An arginine sits on a short loop of the target, a cobalamin binding protein from Armatimonadota, placing a positive charge between helical valines on one side and a proline on the other. A nanobody was modelled against this patch and the helices around it. All structures and binding changes here were computed, not observed.

Target sequence: MYTYDMMEEMSECTVLSCPAQFSRLSAEAKLFQSLSDATRLAILKALVVRPLRVVDLCALTGRAQPNVSAHLACLRDSGLVIGKPKGRETYYAIAEPEMIAALKATERVVSKVGHRICGCPLLPLLEQ

Starting nanobody: QVQLVETGGGLVQAGGSLRLSCAASGNIEDLDRMGWYRQAPGKQRELVAAIILRLLLYYADSVQGRFTISRDNAKNAVYLQMNSLTPEDTAVYFCNAAKRPSPYSDDYYEYWGQGTQVTVSS

Backbone model:
């Protein structure tokens, strides 16, 4: 079991199959929902530069190892992260190259309109 | 082809403050990570602070709460504000940057400044 807050994080981390009548739009919506967790997003942003070990991700995010490991398990089960064994350690990398490009692009969007996004009354602020 | 030049090092008494500056020859918005490493005599170089994708901040445990990293796109520079300095902070401080040029490869480029000496006396 991979979780520090097992029941809540298992619920957020579970990637359900898309039923046959769901469109690719439903899958895309779930992708963005999975990225809305602040810790998972920080992990993904750290991995944009290069593959990293769990201990490196803990240091960079400031989160305890059980928490980071649970988020990595969620990201791996979702196909967003892959573990690459190297000796006795595992290095994690972003599995899909287009996710790297997307993370860089969203950062550019936030630097332009982030103030308006945070000020929008219809978009609740996410729990940090 | 990014060149990094550090300034602001020097001698300071314990408890004092210094602000290091790192000027980049290229646009720092093109860099995926910028940060500061330090190397004390006889020790390995260690990461002190970093900014990853403009938003994710890292600090080594030994400097948490005392050091602040920041960037200024208009001045094309990165700064390290160092407060409450102790003799254990004495080291050569290096500006560092990294860029992943393609999402389709794990290759990345890393750039280093020449270093600036920080000496904290008792």
């Amino acid at each position: 079991m991979y979780t520090y807050d097992m029941m809540e994080e298992m619920s957020e981390c579970t990637v359900l199959s898309c039923p046959a009548q769901f469109s690719r739009l439903s899958a895309e919506a779930k992708l963005f929902q999975s990225l809305s967790d602040a810790t998972r997003l920080a992990i993904l942003k750290a991995l944009v530069v290069r593959p990293l070990r769990v201990v490196d991700l803990c240091a960079l995010t400031g989160r305890a190892q059980p928490n980071v490991s649970a988020h990595l398990a969620c990201l791996r089960d979702s196909g967003l992260v892959i573990g690459k064994p190297k000796g006795r350690e595992t290095y994690y990398a972003i599995a899909e190259p287009e996710m790297i490009a997307a993370l860089k692009a969203t950062e550019r969007v936030v630097s332009k309109v982030g103030h308006r996004i945070c000020g929008c009354p219809l978009l609740p602020l996410l729990e940090q | 082809q990014v060149q990094l030049v550090e300034t602001g090092g020097g001698l300071v008494q314990a408890g004092g403050s210094l602000r290091l500056s790192c000027a980049a020859s290229g646009n720092i918005e093109d860099l995926d990570r910028m940060g500061w490493y330090r190397q004390a005599p006889g020790k390995q170089r260690e990461l002190v602070a970093a900014i990853i994708l403009r938003l994710l901040l890292y600090y080594a445990d030994s400097v948490q709460g005392r050091f602040t990293i920041s960037r200024d796109n208009a001045k094309n520079a990165v700064y390290l504000q160092m407060n409450s300095l102790t003799p254990e902070d004495t080291a050569v401080y290096f500006c560092n940057a990294a860029k992943r040029p393609s999402p389709y490869s794990d290759d990345y480029y890393e750039y280093w400044g020449q270093g600036t000496q920080v000496t904290v006396s008792s």

Numbering runs sequentially along each chain, rather than by an antibody scheme. Mutated residues always belong to the nanobody, and the partners they touched to the target. Each variant was built on and compared with the template, the best design up to that point.

## Variant 1

Arg33Tyr, Leu56Trp and Arg100Phe introduced aromatic rings. Arg33 had lain near the target's like-charged Arg50, Leu56 against Ala42, and Arg100 against Ile100, hydrogen bonding to Val48 and Lys104. The set was predicted to destabilize the complex. No reliable pose emerged, though phenylalanine could not have kept the arginine side chain's hydrogen bonding.

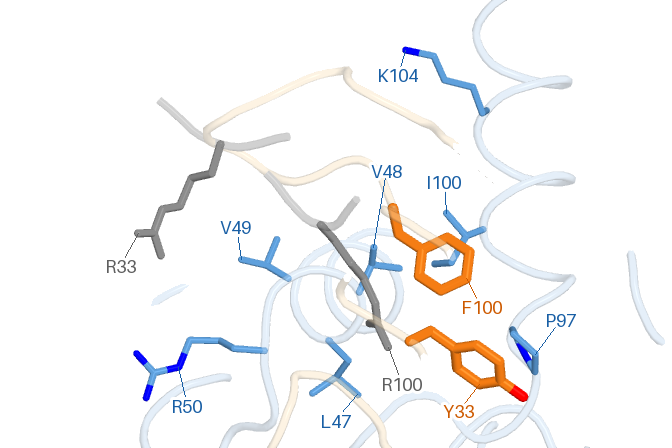
Arg100Phe and Arg33Tyr, old side chains gray and new ones orange, with target residues including Val48, Arg50 and Ile100 in blue. Only one of the repeated predictions is pictured each time, with dashes for its possible hydrogen bonds; the text goes by what most predictions agree on, which may be fewer bonds.

## Variant 2

Tyr58Thr replaced a CDR2 ring resting on Ala59 and Leu60, while Tyr104Asp replaced a CDR3 ring that touched Pro97 and hydrogen bonded to Glu98. The modelled interaction got weaker. With the binder's placement uncertain, neither mutation could be singled out.

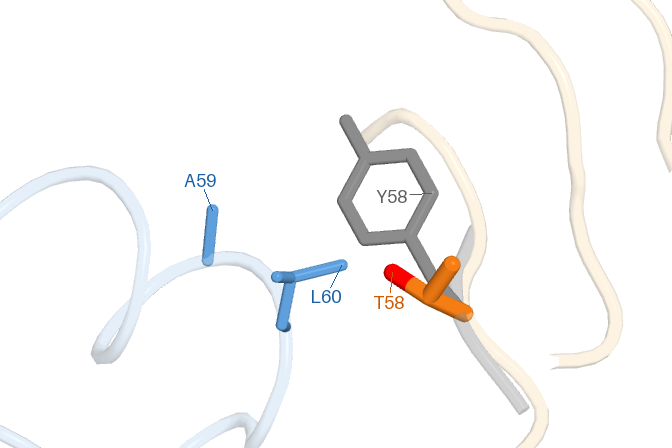
Tyr58Thr overlaid on the template's pose, beside the target's Ala59 and Leu60.

## Variant 3

Leu53Ala, Tyr104Thr and Tyr108Trp came together. Leu53 had nestled against Lys45 and Val48, Tyr104 against Pro97, and Tyr108 against Arg50. This variant underperformed in silico and had no dependable pose. Alanine may have been too short to cover the helix.

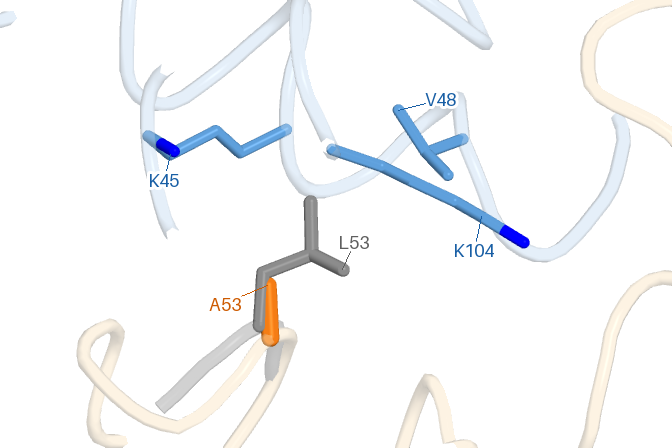
Leu53Ala overlaid on the template's pose, with the target's Lys45, Val48 and Lys104.

## Variant 4

Asp32Glu lengthened the CDR1 acid paired with Lys104. Arg33Tyr removed the charge near Arg50, and Arg100Ser shortened the side chain reaching Val48 and Ile100. The modelled interaction weakened. The new contacts were unresolved, but serine probably lacked arginine's reach.

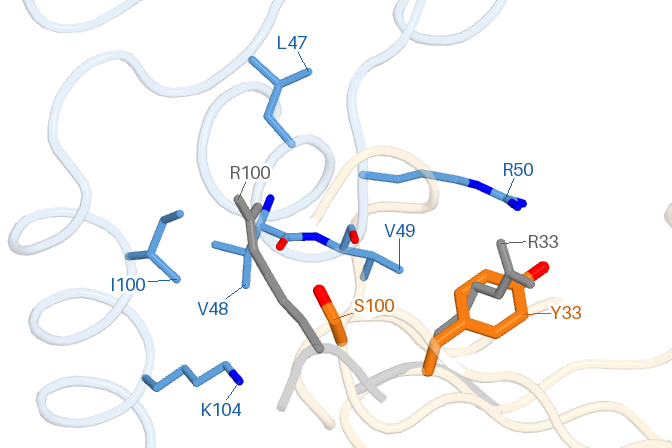
Arg100Ser and Arg33Tyr overlaid on the template's pose, near the target's Val48, Arg50 and Ile100.

## Variant 5

Leu53Thr and Leu56Asn made CDR2 more polar where its leucines had met Lys45, Val48 and Ala42. The pair was predicted to destabilize the complex. No clear pose resulted; polar groups plausibly suited this largely hydrocarbon surface poorly.

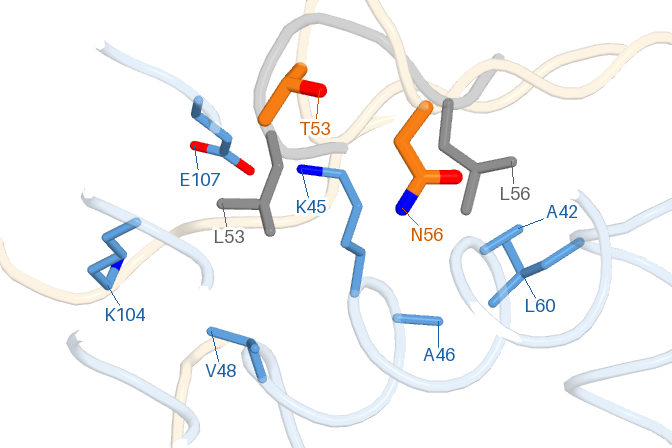
Leu53Thr and Leu56Asn beside the target's Ala42, Lys45 and Val48.

## Variant 6

Tyr58Ile altered the contact with Ala59 and Leu60, and Pro103Leu replaced a proline lying on Pro97 and Ile100. The variant underperformed in silico. Its geometry was uncertain, although losing proline could have loosened CDR3.

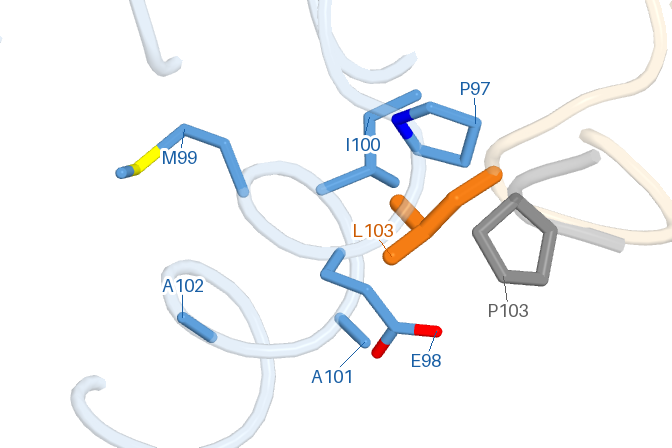
Pro103Leu overlaid on the template's pose, near the target's Pro97 and Ile100.

## Variant 7

Asp32Arg alone reversed the charge that had formed a salt bridge with Lys104. The modelled interaction became weaker. No trustworthy pose was found, but the likely cause was an attraction turned into repulsion.

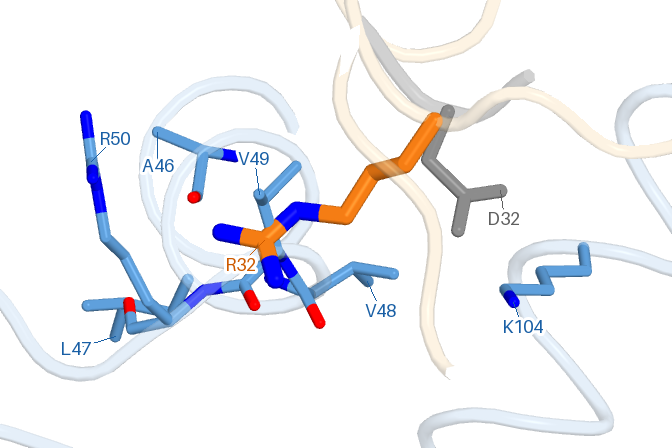
Asp32Arg overlaid on the template's pose, with the target's Arg50 and Lys104.

## Variant 8

Ile52Ser, Leu56Phe and Leu57Pro all fell in CDR2. Ile52 had grazed Lys45, Ala46, Val49 and Leu60, Leu56 had touched Ala42, and Leu57 had no consistent partner. Together they were predicted to destabilize the complex. The binder could not be placed reliably, leaving lost packing and a proline-distorted loop as possibilities.

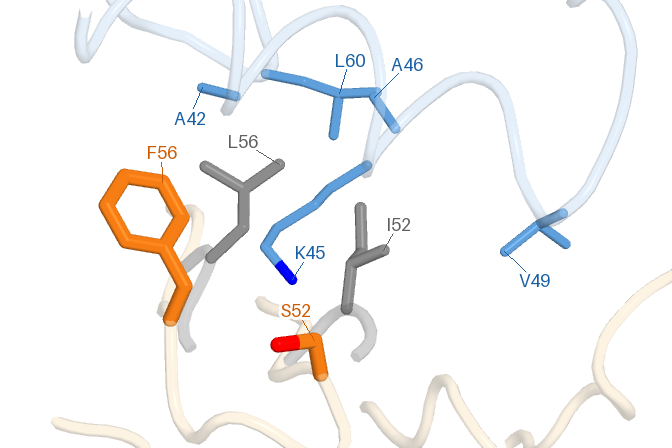
Leu56Phe and Ile52Ser overlaid on the template's pose, by the target's Ala42, Lys45 and Ala46.

## Variant 9

Arg54Leu removed a salt bridge with Glu107. It came with Tyr58Val, where the ring had covered Ala59 and Leu60, and Tyr104Asp, where the ring had engaged Pro97 and Glu98. The modelled interaction got much stronger, and this became the template.

Leu54 lay against Glu107 and Arg108 and made a backbone hydrogen bond to Glu107. Val58 still touched Leu60, while Asp104 only brushed Pro97. Elsewhere, Ile52 settled onto Ala46, Arg100 lost its bond to Lys104, and Pro103 eased away from Pro97 and Ile100. Leucine may have suited the hydrocarbon stems of the target's charged residues while avoiding repulsion from Arg108, but no mutation was tested alone.

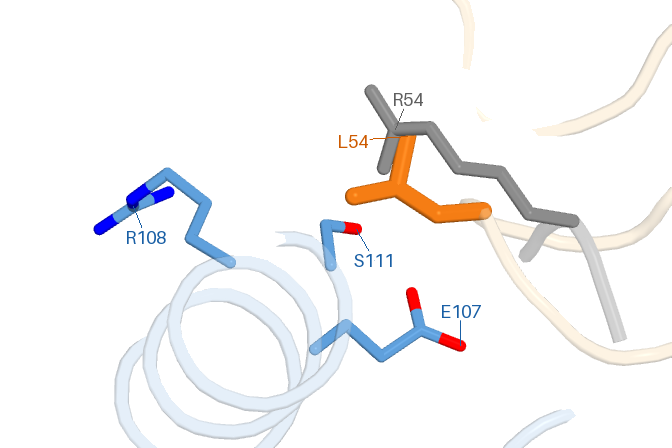
Arg54Leu with the target's Glu107, Arg108 and Ser111.

## Variant 10

Leu53Val, Leu54Tyr and Val58Ile reshaped CDR2. Leu53 had spanned Lys45, Val48 and Glu107, Leu54 had met Glu107 and Arg108, and Val58 had touched Leu60. The variant underperformed badly in silico, without a credible pose. All the replacements could pack, so shape probably mattered beyond hydrophobicity.

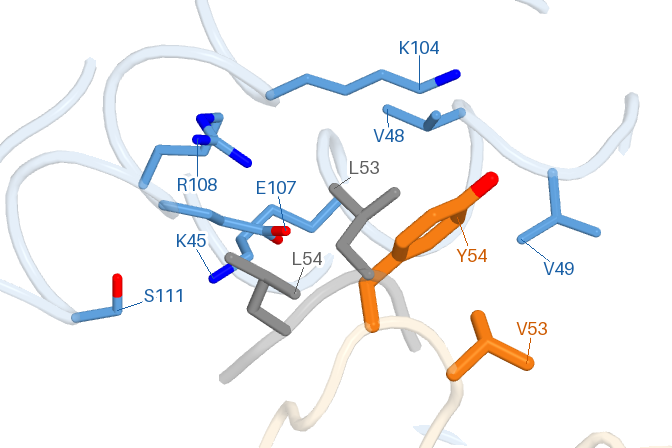
Leu54Tyr and Leu53Val near the target's Val48, Glu107 and Arg108.

## Variant 11

Leu55Val changed a residue that contacted Val110 and Glu107, bonding to the latter through backbone. Asp106Glu lengthened the acid touching Pro51 and paired with Lys84, and Tyr108Pro removed the ring on Arg50. A large destabilization was predicted. No pose was convincing, and any of these changes could have upset the fit.

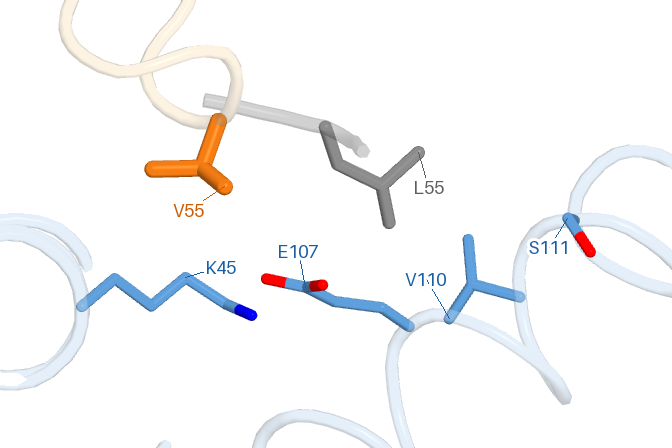
Leu55Val beside the target's Lys45, Glu107 and Val110.

## Variant 12

Asp32His replaced the partner of Lys104, Leu53Met the residue on Lys45, Val48 and Glu107, and Arg100Asp the one on Val48 and Ile100. The modelled interaction got far weaker. Contacts could not be assigned, but histidine would forfeit the salt bridge, and an aspartate side chain cannot donate to a backbone carbonyl.

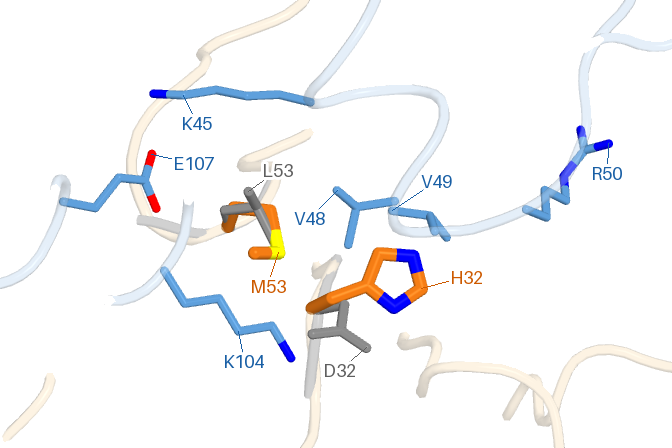
Leu53Met and Asp32His overlaid on the template's pose, with the target's Lys45, Val48 and Lys104.

## Variant 13

Asp106His alone replaced the CDR3 acid that sat on Pro51 and paired with Lys84. It was predicted to destabilize the complex greatly. Although the pose was unresolved, a bulkier, mostly neutral ring likely sacrificed both the salt bridge and the close fit.

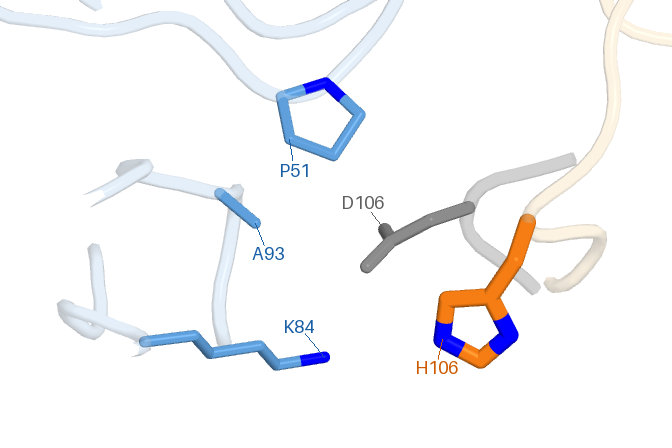
Asp106His with the target's Pro51, Lys84 and Ala93.

## Variant 14

Leu54Arg restored arginine where leucine had met Glu107 and Arg108, and Asp106Pro removed the partner of Lys84. The variant underperformed by a wide margin in silico and gave no firm pose. Losing the acid might have sufficed, so this did not establish leucine's value at 54.

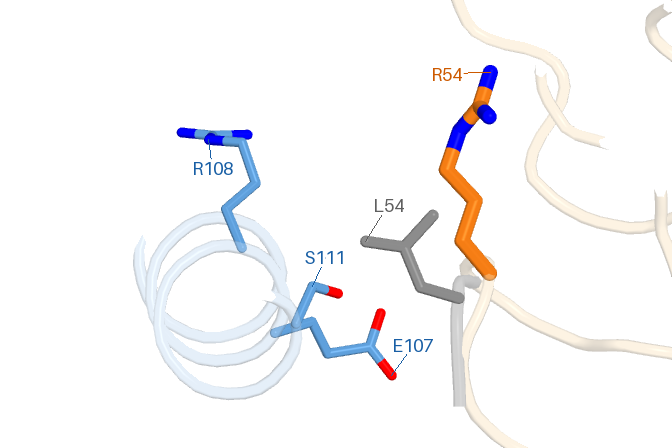
Leu54Arg overlaid on the template's pose, near the target's Glu107 and Arg108.

## Variant 15

Arg33Leu alone replaced a residue that rested on Val49 with its charge near Arg50. The mutation was predicted to stabilize the complex and entered the template. Leu33 kept the Val49 contact, so relief of charge repulsion was the likely benefit. Tyrosine had also removed that charge in variants 1 and 4, but was bulkier and came with other mutations.

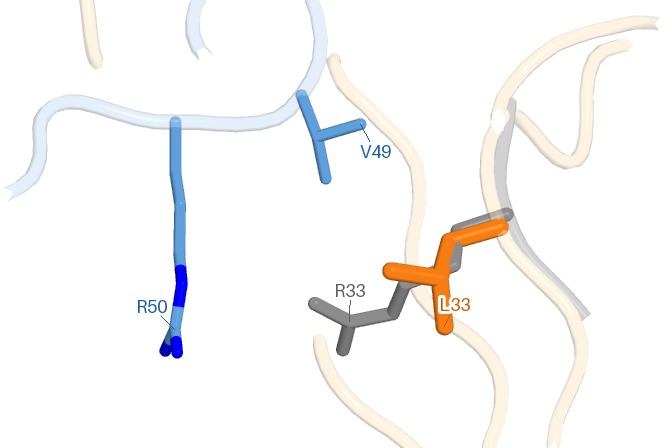
Arg33Leu beside the target's Val49 and Arg50.

## Variant 16

Ile52Glu put a charge against Lys45 and Ala46, Leu55Asn a polar group against Glu107 and Val110, and Asp104Leu a hydrophobic one where Pro97 was scarcely touched. The modelled interaction weakened sharply. No reliable structure emerged, though burying polar groups in CDR2 may have been costly.

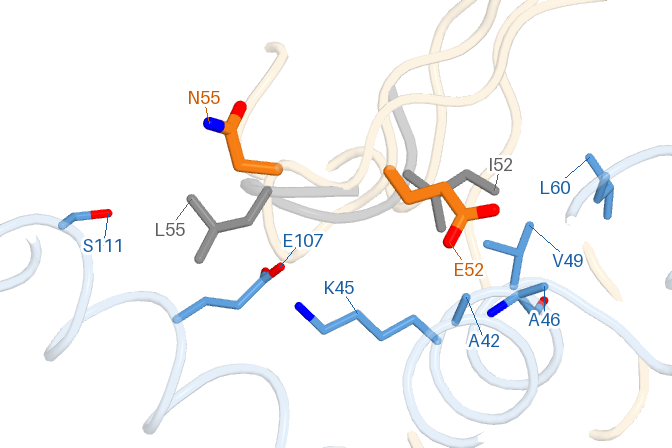
Ile52Glu and Leu55Asn overlaid on the template's pose, near the target's Lys45, Ala46 and Glu107.

## Variant 17

Leu31Phe changed a CDR1 residue with no stable partner, and Ala98Ile enlarged a CDR3 residue that just reached Val49. The pair outperformed the template in silico and was carried forward. Ile98 pressed against Val49 and Arg50, Asp32 gained contact with Val49, and Phe31 stayed unengaged. Fuller coverage of Val49 was a plausible explanation, although an indirect effect of Phe31 remained possible.

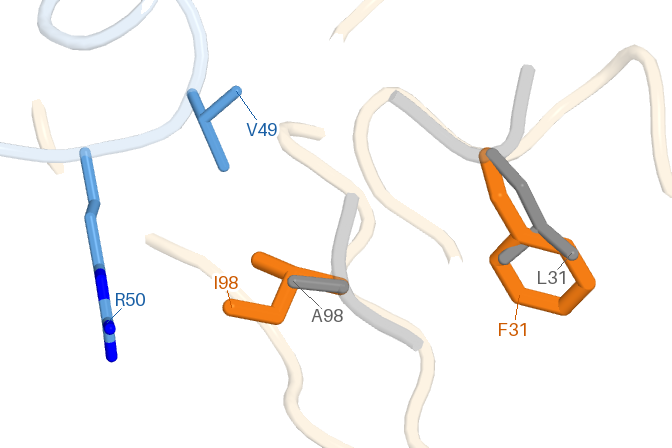
Ala98Ile and Leu31Phe with the target's Val49 and Arg50.

## Variant 18

Glu29Ser and Met34Val changed CDR1 residues without lasting target contacts. The modelled interaction was essentially unchanged, and the template was kept. Neither replacement engaged the target, which probably explained the indifference.

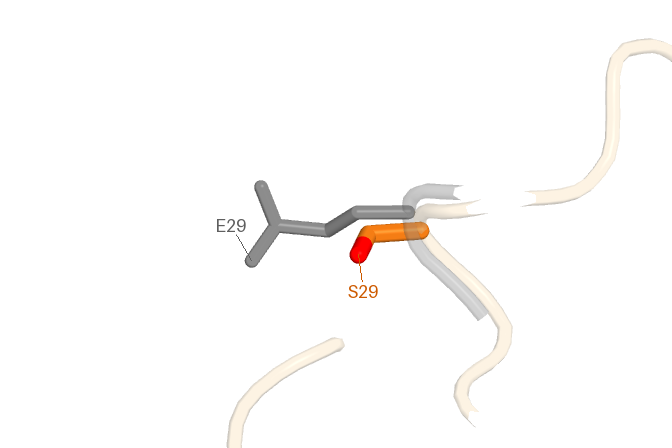
Glu29Ser, with no target residue close enough to be drawn.

## The design and its target

The best design was variant 17, carrying Leu31Phe, Arg33Leu, Arg54Leu, Tyr58Val, Ala98Ile and Tyr104Asp. It far outperformed the starting nanobody in silico, with moderate confidence in its predicted interface.

Final nanobody: QVQLVETGGGLVQAGGSLRLSCAASGNIEDFDLMGWYRQAPGKQRELVAAIILLLLLVYADSVQGRFTISRDNAKNAVYLQMNSLTPEDTAVYFCNAIKRPSPDSDDYYEYWGQGTQVTVSS

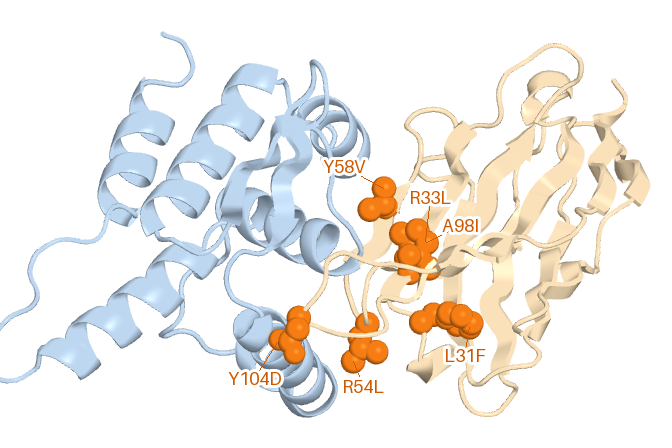
The final complex, target pale blue and nanobody pale orange, with side chains changed from the start as orange spheres.

The predictions favored aspartates at binder positions 32 and 106, facing the target's Lys104 and Lys84, and leucine over arginine at 33, near Val49 and Arg50. Single mutations supported each of these preferences.

Combined mutations gave less direct support for an aliphatic CDR2: Ile52 and leucines at 53 to 56 covering the target's Ala42, Lys45, Val48, Glu107 and Val110, with Val58 on Leu60. In CDR3, the favored design placed Ile98 on the target's Val49 and Arg50, Tyr108 on Arg50, and Pro103 on Ile100, while Arg100 hydrogen bonded to the backbone of Leu47 and Val48.

The predictions argued against positive charge at binder positions 32 and 33 and against losing Asp106. More tentatively, they disfavored replacing Arg100 or making the CDR2 isoleucine and leucines polar, shorter or aromatic.